Substitutions in a minibinder against a putative ascorbate peroxidase

The starting design is a helical minibinder of 91 residues, for which the prediction finds no reliable placement on the target, putative L-ascorbate peroxidase 6 (chloroplastic/mitochondrial) from Mesangiospermae. All structures and binding outcomes here are computed, and none is measured.

Target sequence: MSSSAVCPASDPAQLKSAKEDIRGILKTTFCHPILVRLGWHDAGTYDKNIAEWPQCGGANGSLRFEIELKHAANAGLVNALKLLQPIKDKYSGVTYADLFQLASATAIEEAGGPKIPMKYGRVDVSGPEQCPPEGKLPGKTAG

Starting binder sequence: QSARYKKYKNAYKKLKKYFKDTDDKEVKKDLKDLKKLLEEAKDKDDEKVYKKAKKKIGRLMLKLDAMLSNIPEDEMTDDQKEFYKYFAGIP

This is the structural model for those sequences.
Amino acid sequence: MSSSAVCPASDPAQLKSAKEDIRGILKTTFCHPILVRLGWHDAGTYDKNIAEWPQCGGANGSLRFEIELKHAANAGLVNALKLLQPIKDKYSGVTYADLFQLASATAIEEAGGPKIPMKYGRVDVSGPEQCPPEGKLPGKTAG
Amino acid sequence: QSARYKKYKNAYKKLKKYFKDTDDKEVKKDLKDLKKLLEEAKDKDDEKVYKKAKKKIGRLMLKLDAMLSNIPEDEMTDDQKEFYKYFAGIP
């Protein structure tokens, strides 16, 4: 029986605690842009022309893998992952996919932007073979 | 007291440097407002003042990132590449 018994939704209590730890990072490190970019770059690979998950891309935590972090458009995002990794390790009940979006939303809020009502429950891809190919990000950064 | 002030002052100095040649009046106003907030923060350890300063710093950081993210890497200056890749976590 596979361990895919659930794409377990991130634990709401752990999401709340992880958000406070992210706010702590933002008090001492002005990493707002790299956290926002991490979230957009994980989500921005979505391809509406591909029906099957995870081939369709999108916010699925694939950006945690070195092969995707090394894409030119993702230059520097390994540093955002390094900042978040201790939080992921502390709160194993939060998926990478949800953590990246939580960090992005929190950074916007801490910069004086609106509170973003986010729904959570994103599941992670299982391995680097499920990363999207380079070039799937829309033209906001690479055209 | 001084550790938080120094970190926020350093962030202000870096943002002022990166926006040195800006013609954006809104950025210039934000930098002026941030300078005033830091002057207030030096005199009083007021949490409300630091909260406002943090919001200004975050907004300016996001504005700079948006400007730089549309520049092809082979057209960026060395300072722009450094900011684009490494500005998070700058001590």

Each variant is made from the best design so far, called the reference, and compared with it. Substitutions are always in the binder.

Ile57Leu, in helix 3, yields a binder predicted to grip the target less firmly than the starting design. The side chain keeps its size and moves its branch point, but neither design docks reliably enough for contacts to explain the loss.

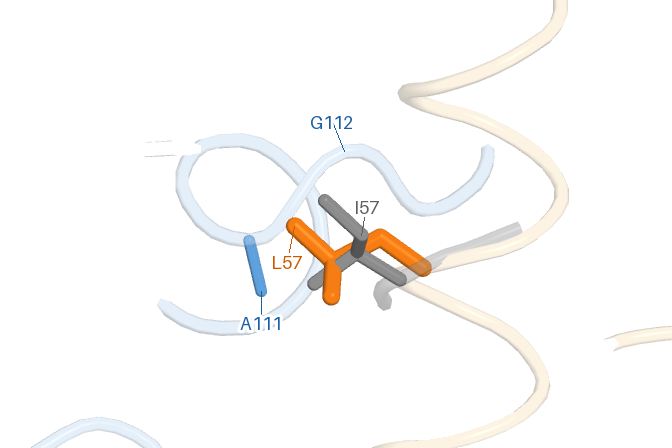
Ile57Leu near target Ala111 and Gly112, with the old binder laid onto the new pose, the old side chain gray, the new one orange and target residues blue. Here and below, any dashes link polar atoms that lie close in one sampled model; the discussion ignores those that don't recur across predictions.

Variant Arg59Pro is predicted to lower affinity. Proline lacks a backbone amide hydrogen and may disturb helix 3, though the placement on the target remains uncertain.

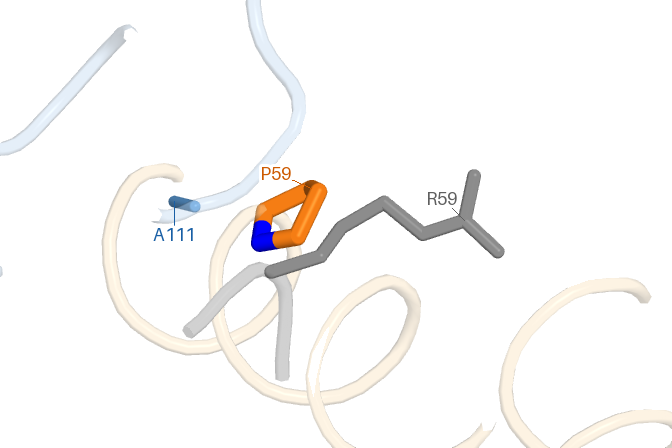
Arg59Pro, shown with target Ala111.

For Met61Gln, the computed binding outlook is negative. A hydrophobic side chain on helix 3 becomes a polar amide, and no dependable interface emerges.

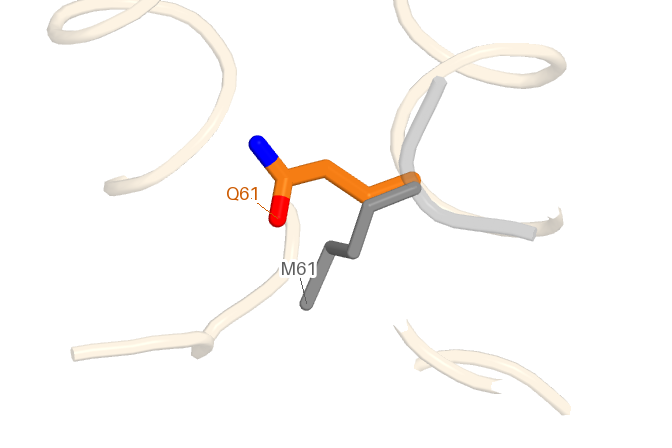
Met61Gln, with the old binder laid onto the new pose and no target residue close enough to draw.

Arg59Asn gives a binder expected to hold the target less firmly than the reference. Both replacements at this position remove a positive charge and suit a helix less well than arginine. Either effect could matter, but there are no trustworthy contacts to check.

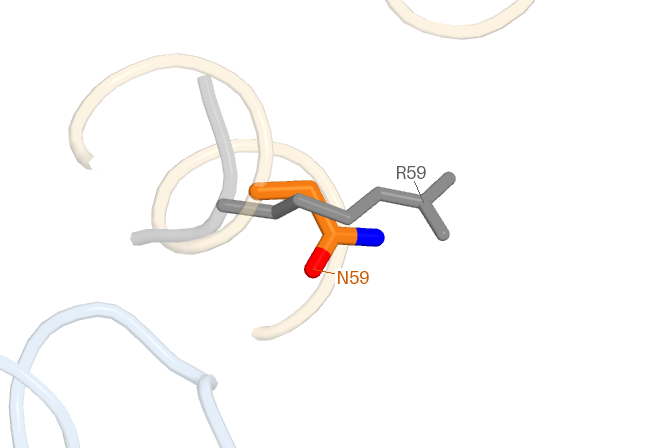
Arg59Asn, with the old binder overlaid on the new pose and no target residue within drawing range.

Variant Lys7Leu is modelled as affinity-lowering. Helix 1 trades a charge for a hydrophobic side chain, and the binder still has no settled site.

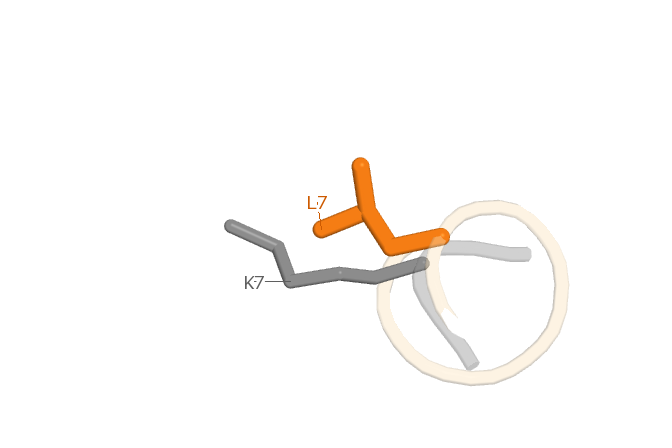
Lys7Leu, with the old binder superposed on the new pose and no target residue near enough to show.

For Met61Phe with Asp65Asn, the predicted binding outlook is negative. Helix 3 gains an aromatic ring and loses a negative charge, but the docking is too uncertain to say why this hurts. The starting design remains the reference.

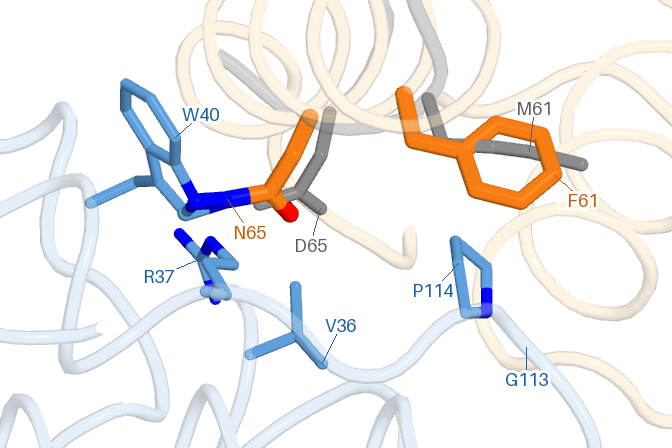
Met61Phe and Asp65Asn near target Val36, Arg37, Trp40, Gly113 and Pro114, with the old binder laid onto the new pose.

Met61Leu yields a binder predicted to grip more firmly, and it becomes the reference. A well-defined pose appears, with Leu61 resting against target Phe30 and Pro33. Leucine is hydrophobic, unlike glutamine, and less flexible than methionine, so it plausibly fits these two nonpolar rings better. The earlier phenylalanine may have been too bulky, although it came with a second substitution.

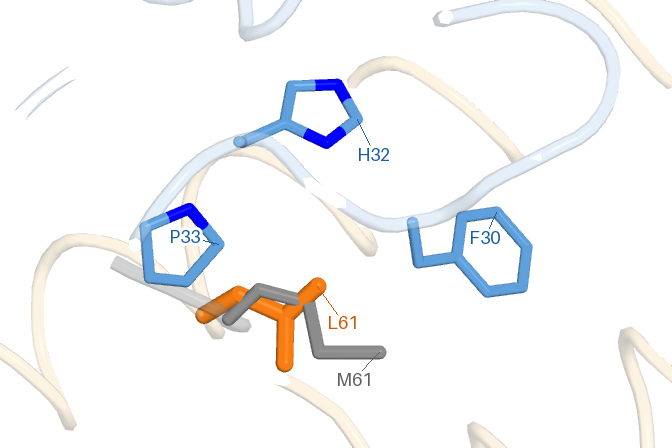
Met61Leu, shown with target Phe30, His32 and Pro33.

Variant Tyr8Met is predicted to lower affinity sharply. In the reference, Tyr8 on helix 1 lies against target Phe30; with methionine, the pose becomes unreliable again. A flexible chain seems a poor replacement for an aromatic ring here, and Tyr8 stays.

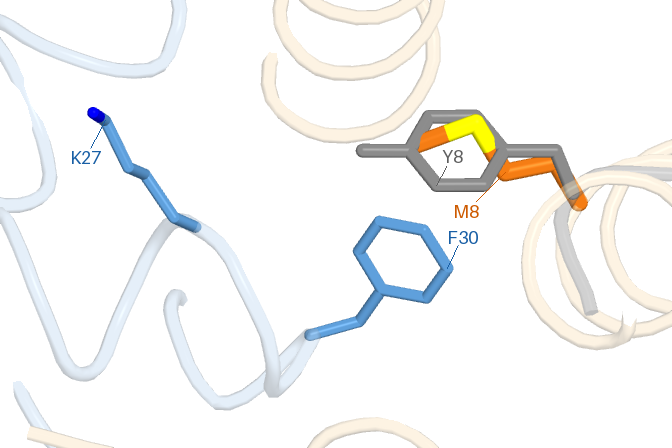
Tyr8Met near target Lys27 and Phe30, with the variant laid onto the earlier design's pose.

For Lys54Leu, the computed binding outlook is strongly positive, and the substitution is carried forward. Lys54 on helix 3 lies against target Lys27 and forms a salt bridge with target Glu110. Leucine gives up the bridge, keeps the Lys27 contact and adds target Phe30, while binder Leu62 gains contact with target Ala111. Extending the hydrophobic cluster around Phe30 appears to outweigh the lost ion pair, and removing a positive charge beside Lys27 may also help.

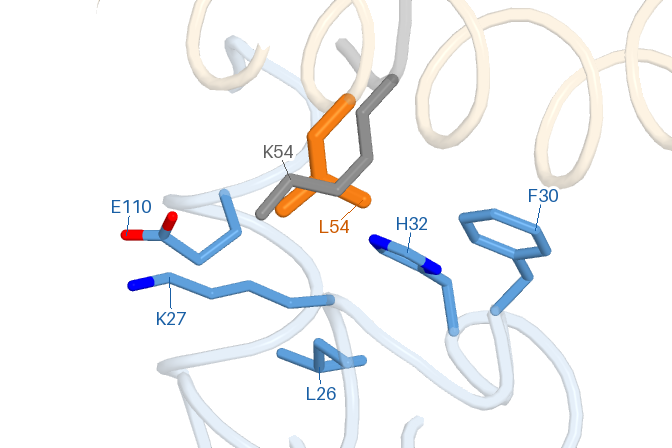
Lys54Leu among target Leu26, Lys27, Phe30, His32 and Glu110.

Leu62Trp with Ile90Phe gives a binder expected to grip far less firmly than the new reference. Leu62 on helix 3 nestles against target His32, Pro33 and Ala111, whereas Ile90, in a loop, has no lasting contact. The variant loses its defined pose. Crowding by tryptophan is a reasonable suspect, but the two effects are not separated.

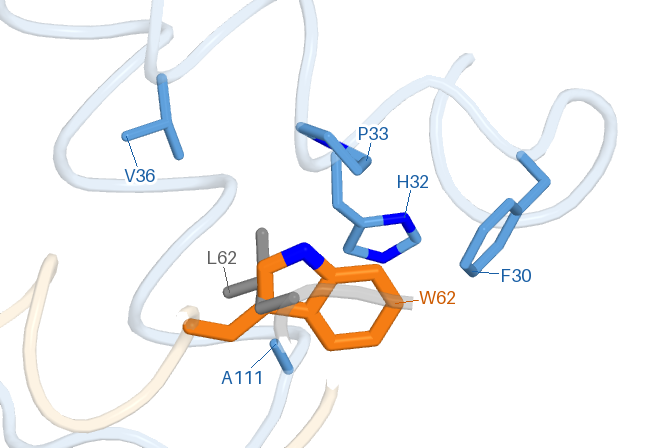
Leu62Trp, shown with target Phe30, His32, Pro33, Val36 and Ala111.

Variant Tyr8Trp is modelled as affinity-lowering. In the current reference, Tyr8 both touches target Phe30 and makes a hydrogen bond to the backbone of target Lys27. Tryptophan keeps the Phe30 contact but loses that bond, and binder Lys7 loses contact with target Thr28. Together with the methionine result, this suggests that the position benefits from both the ring and the hydroxyl of tyrosine.

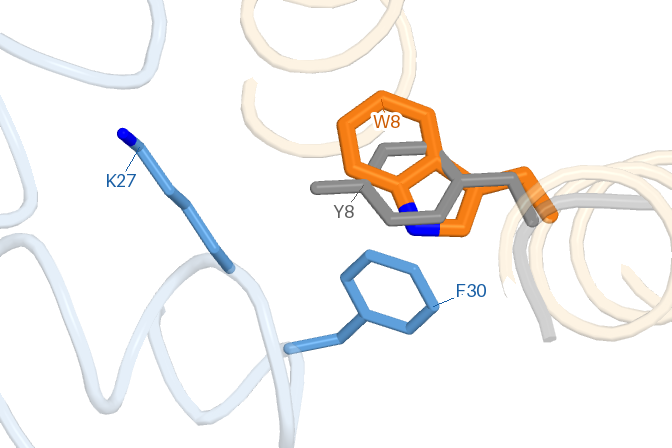
Tyr8Trp beside target Lys27 and Phe30.

For Ile57Leu with Ile90Tyr, the predicted binding outlook is neutral, so neither is kept. Leu57 meets target Phe30 as isoleucine does. Tyr90 gives a previously unengaged loop position a hydrogen bond to target Arg37 and a contact with target Ala75, without a net gain for the pair.

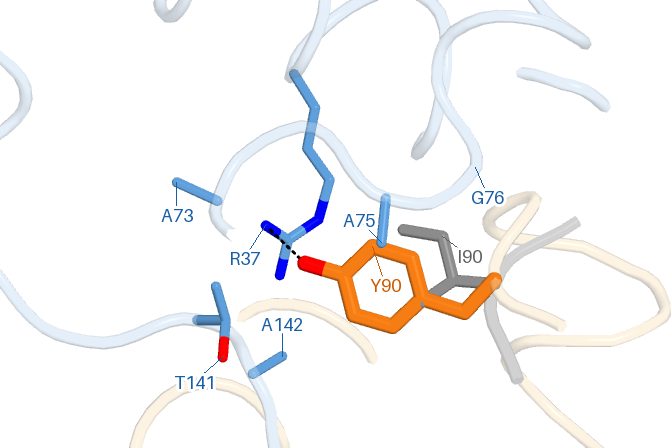
Ile90Tyr, shown with target Arg37, Ala73, Ala75, Gly76, Thr141 and Ala142.

Ile90Tyr alone yields a binder predicted to grip about as firmly as the reference, which stands. This time Tyr90 lies against target Gly76, and binder Leu62 picks up target Val36. The tyrosine's changing partners suggest a loosely held tail. The result also implies that Ile57Leu is roughly neutral in this background.

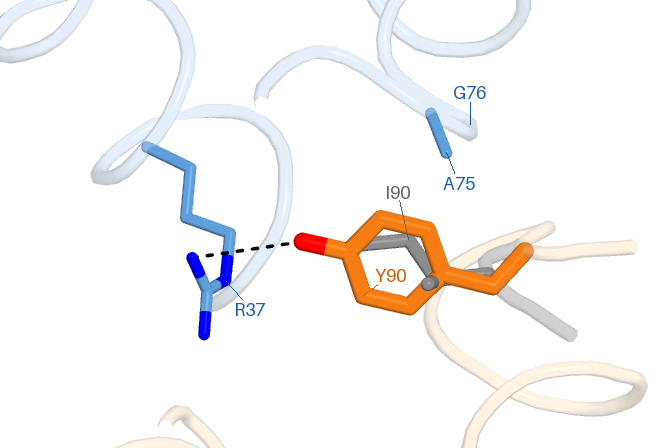
Ile90Tyr near target Arg37, Ala75 and Gly76.

The variant combining Leu62Met and Phe83Leu is computed to lower affinity greatly. Met62 retains target His32 and Pro33 but exchanges Ala111 for Val36. On helix 4, Phe83 rests on target Pro33, and the smaller leucine makes no steady contact. Either lost contact, or both, could account for the drop.

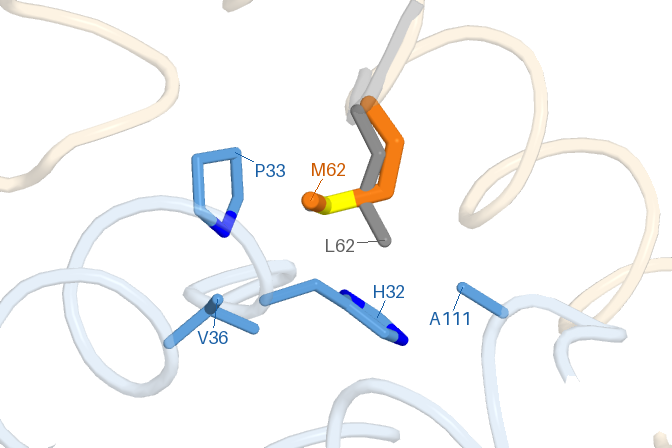
Leu62Met among target His32, Pro33, Val36 and Ala111.

For Lys7Leu with Lys51Asp, the modelled binding outlook is positive, and both enter the reference. Leu7 meets target Thr28 and Phe30 as lysine does, but without a charge. On helix 3, Lys51 has no steady contact, while Asp51 just grazes target Lys27, whose charge it may complement. Binder Lys55 also gains a salt bridge with target Glu110, and binder Leu62 reaches target Val36. Neither substitution can take sole credit. Lys7Leu was unfavorable in the starting design, so its value may depend on its partner or on an established interface.

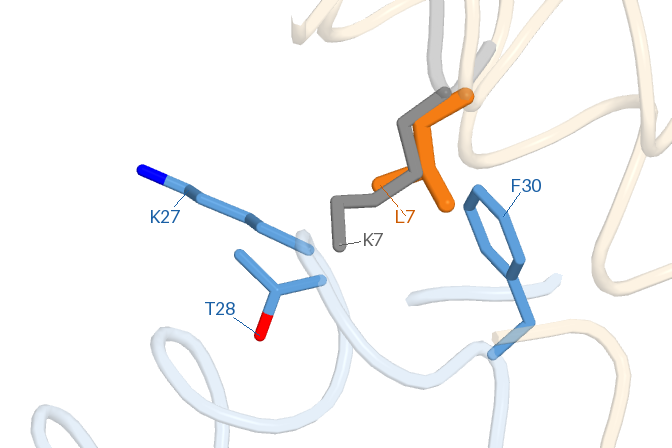
Lys7Leu beside target Lys27, Thr28 and Phe30.

Leu7Ile with Gly58Thr gives a binder expected to hold the target far less firmly. In the reference, Leu7 covers target Thr28 and Phe30, and Gly58 on helix 3 brushes target His32 and Ala111; the variant cannot be placed reliably. Threonine may not fit where glycine allows a close approach. Both new residues are also beta-branched, which suits helices less well than leucine's shape, so the cause stays open.

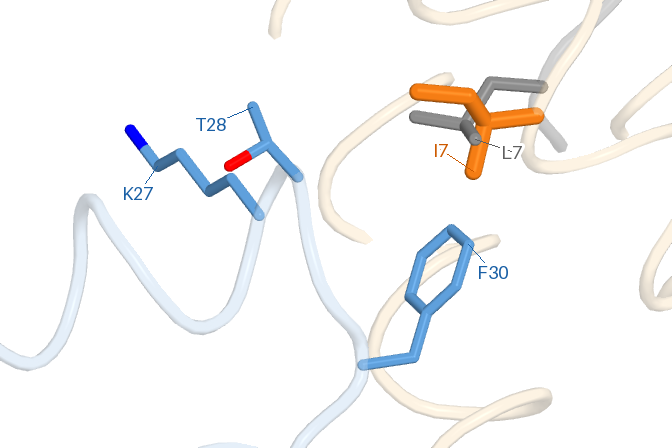
Leu7Ile near target Lys27, Thr28 and Phe30, with the variant laid onto the earlier design's pose.

Variant Phe87Leu is predicted to preserve affinity and is not kept. Phe87, in a loop, only skims target Pro33 and Ile34, while leucine sits against Pro33. The aromatic ring appears dispensable here.

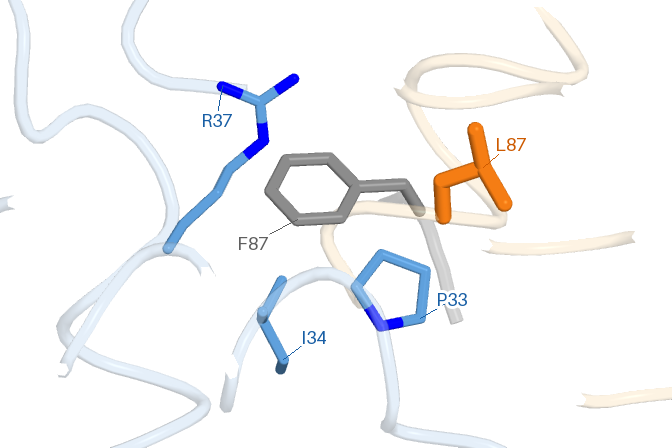
Phe87Leu, shown with target Pro33, Ile34 and Arg37.

For Gly89Val, the computed binding outlook is neutral, and the reference is unchanged. Neither residue at this loop position engages the target consistently, which fits the lack of effect.

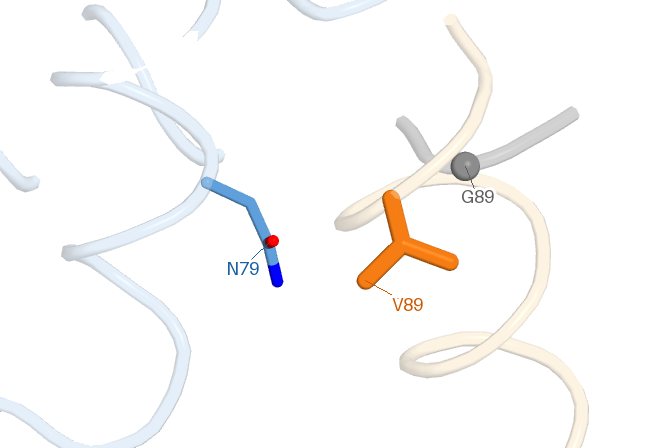
Gly89Val near target Asn79, with the old binder laid onto the new pose.

The best design overall carries Lys7Leu, Lys51Asp, Lys54Leu and Met61Leu. It is predicted to bind far better than the start, through a confidently modelled interface.

Final binder sequence: QSARYKLYKNAYKKLKKYFKDTDDKEVKKDLKDLKKLLEEAKDKDDEKVYDKALKKIGRLLLKLDAMLSNIPEDEMTDDQKEFYKYFAGIP

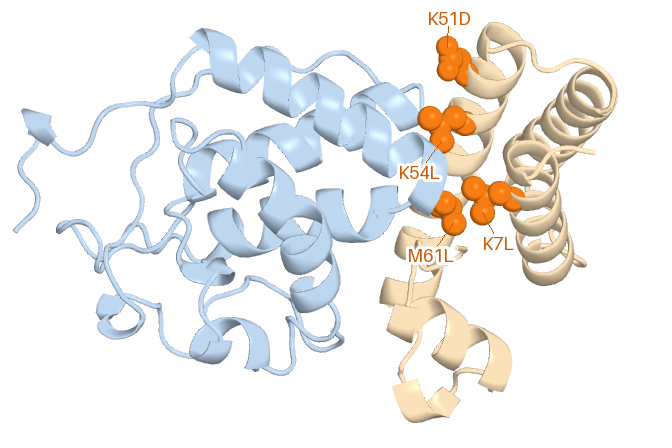
The whole final complex, with the target pale blue, the binder pale orange and side chains that differ from the start as orange spheres.

The predictions favor a binder that surrounds target Phe30, in a loop, and the nearby helical Pro33 with nonpolar surface. Binder Leu7, Tyr8, Ala11, Leu54, Ile57 and Leu61 gather around Phe30, while Leu61 and Leu62 cover Pro33. Leucine at 54 and 61 has the clearest support, since each helps as a single substitution. Position 8 favors tyrosine, which combines ring packing with a hydrogen bond to the backbone of target Lys27.

Around this patch, the modelled interface uses complementary polar groups. Binder Glu47 pairs with target Lys27, binder Lys55 with target Glu110, and binder Asp65 with target Arg37, which also forms a hydrogen bond with binder Tyr84. None of these binder positions is tested alone.

The predictions disfavor methionine or tryptophan at 8 and, in the starting background, glutamine at 61 and proline or asparagine at 59. They also suggest keeping Gly58 small, Leu62 as leucine and Phe83 aromatic, although that evidence comes from paired substitutions. The changes tried at loop positions 87, 89 and 90 bring no predicted gain in binding, even when they add contacts.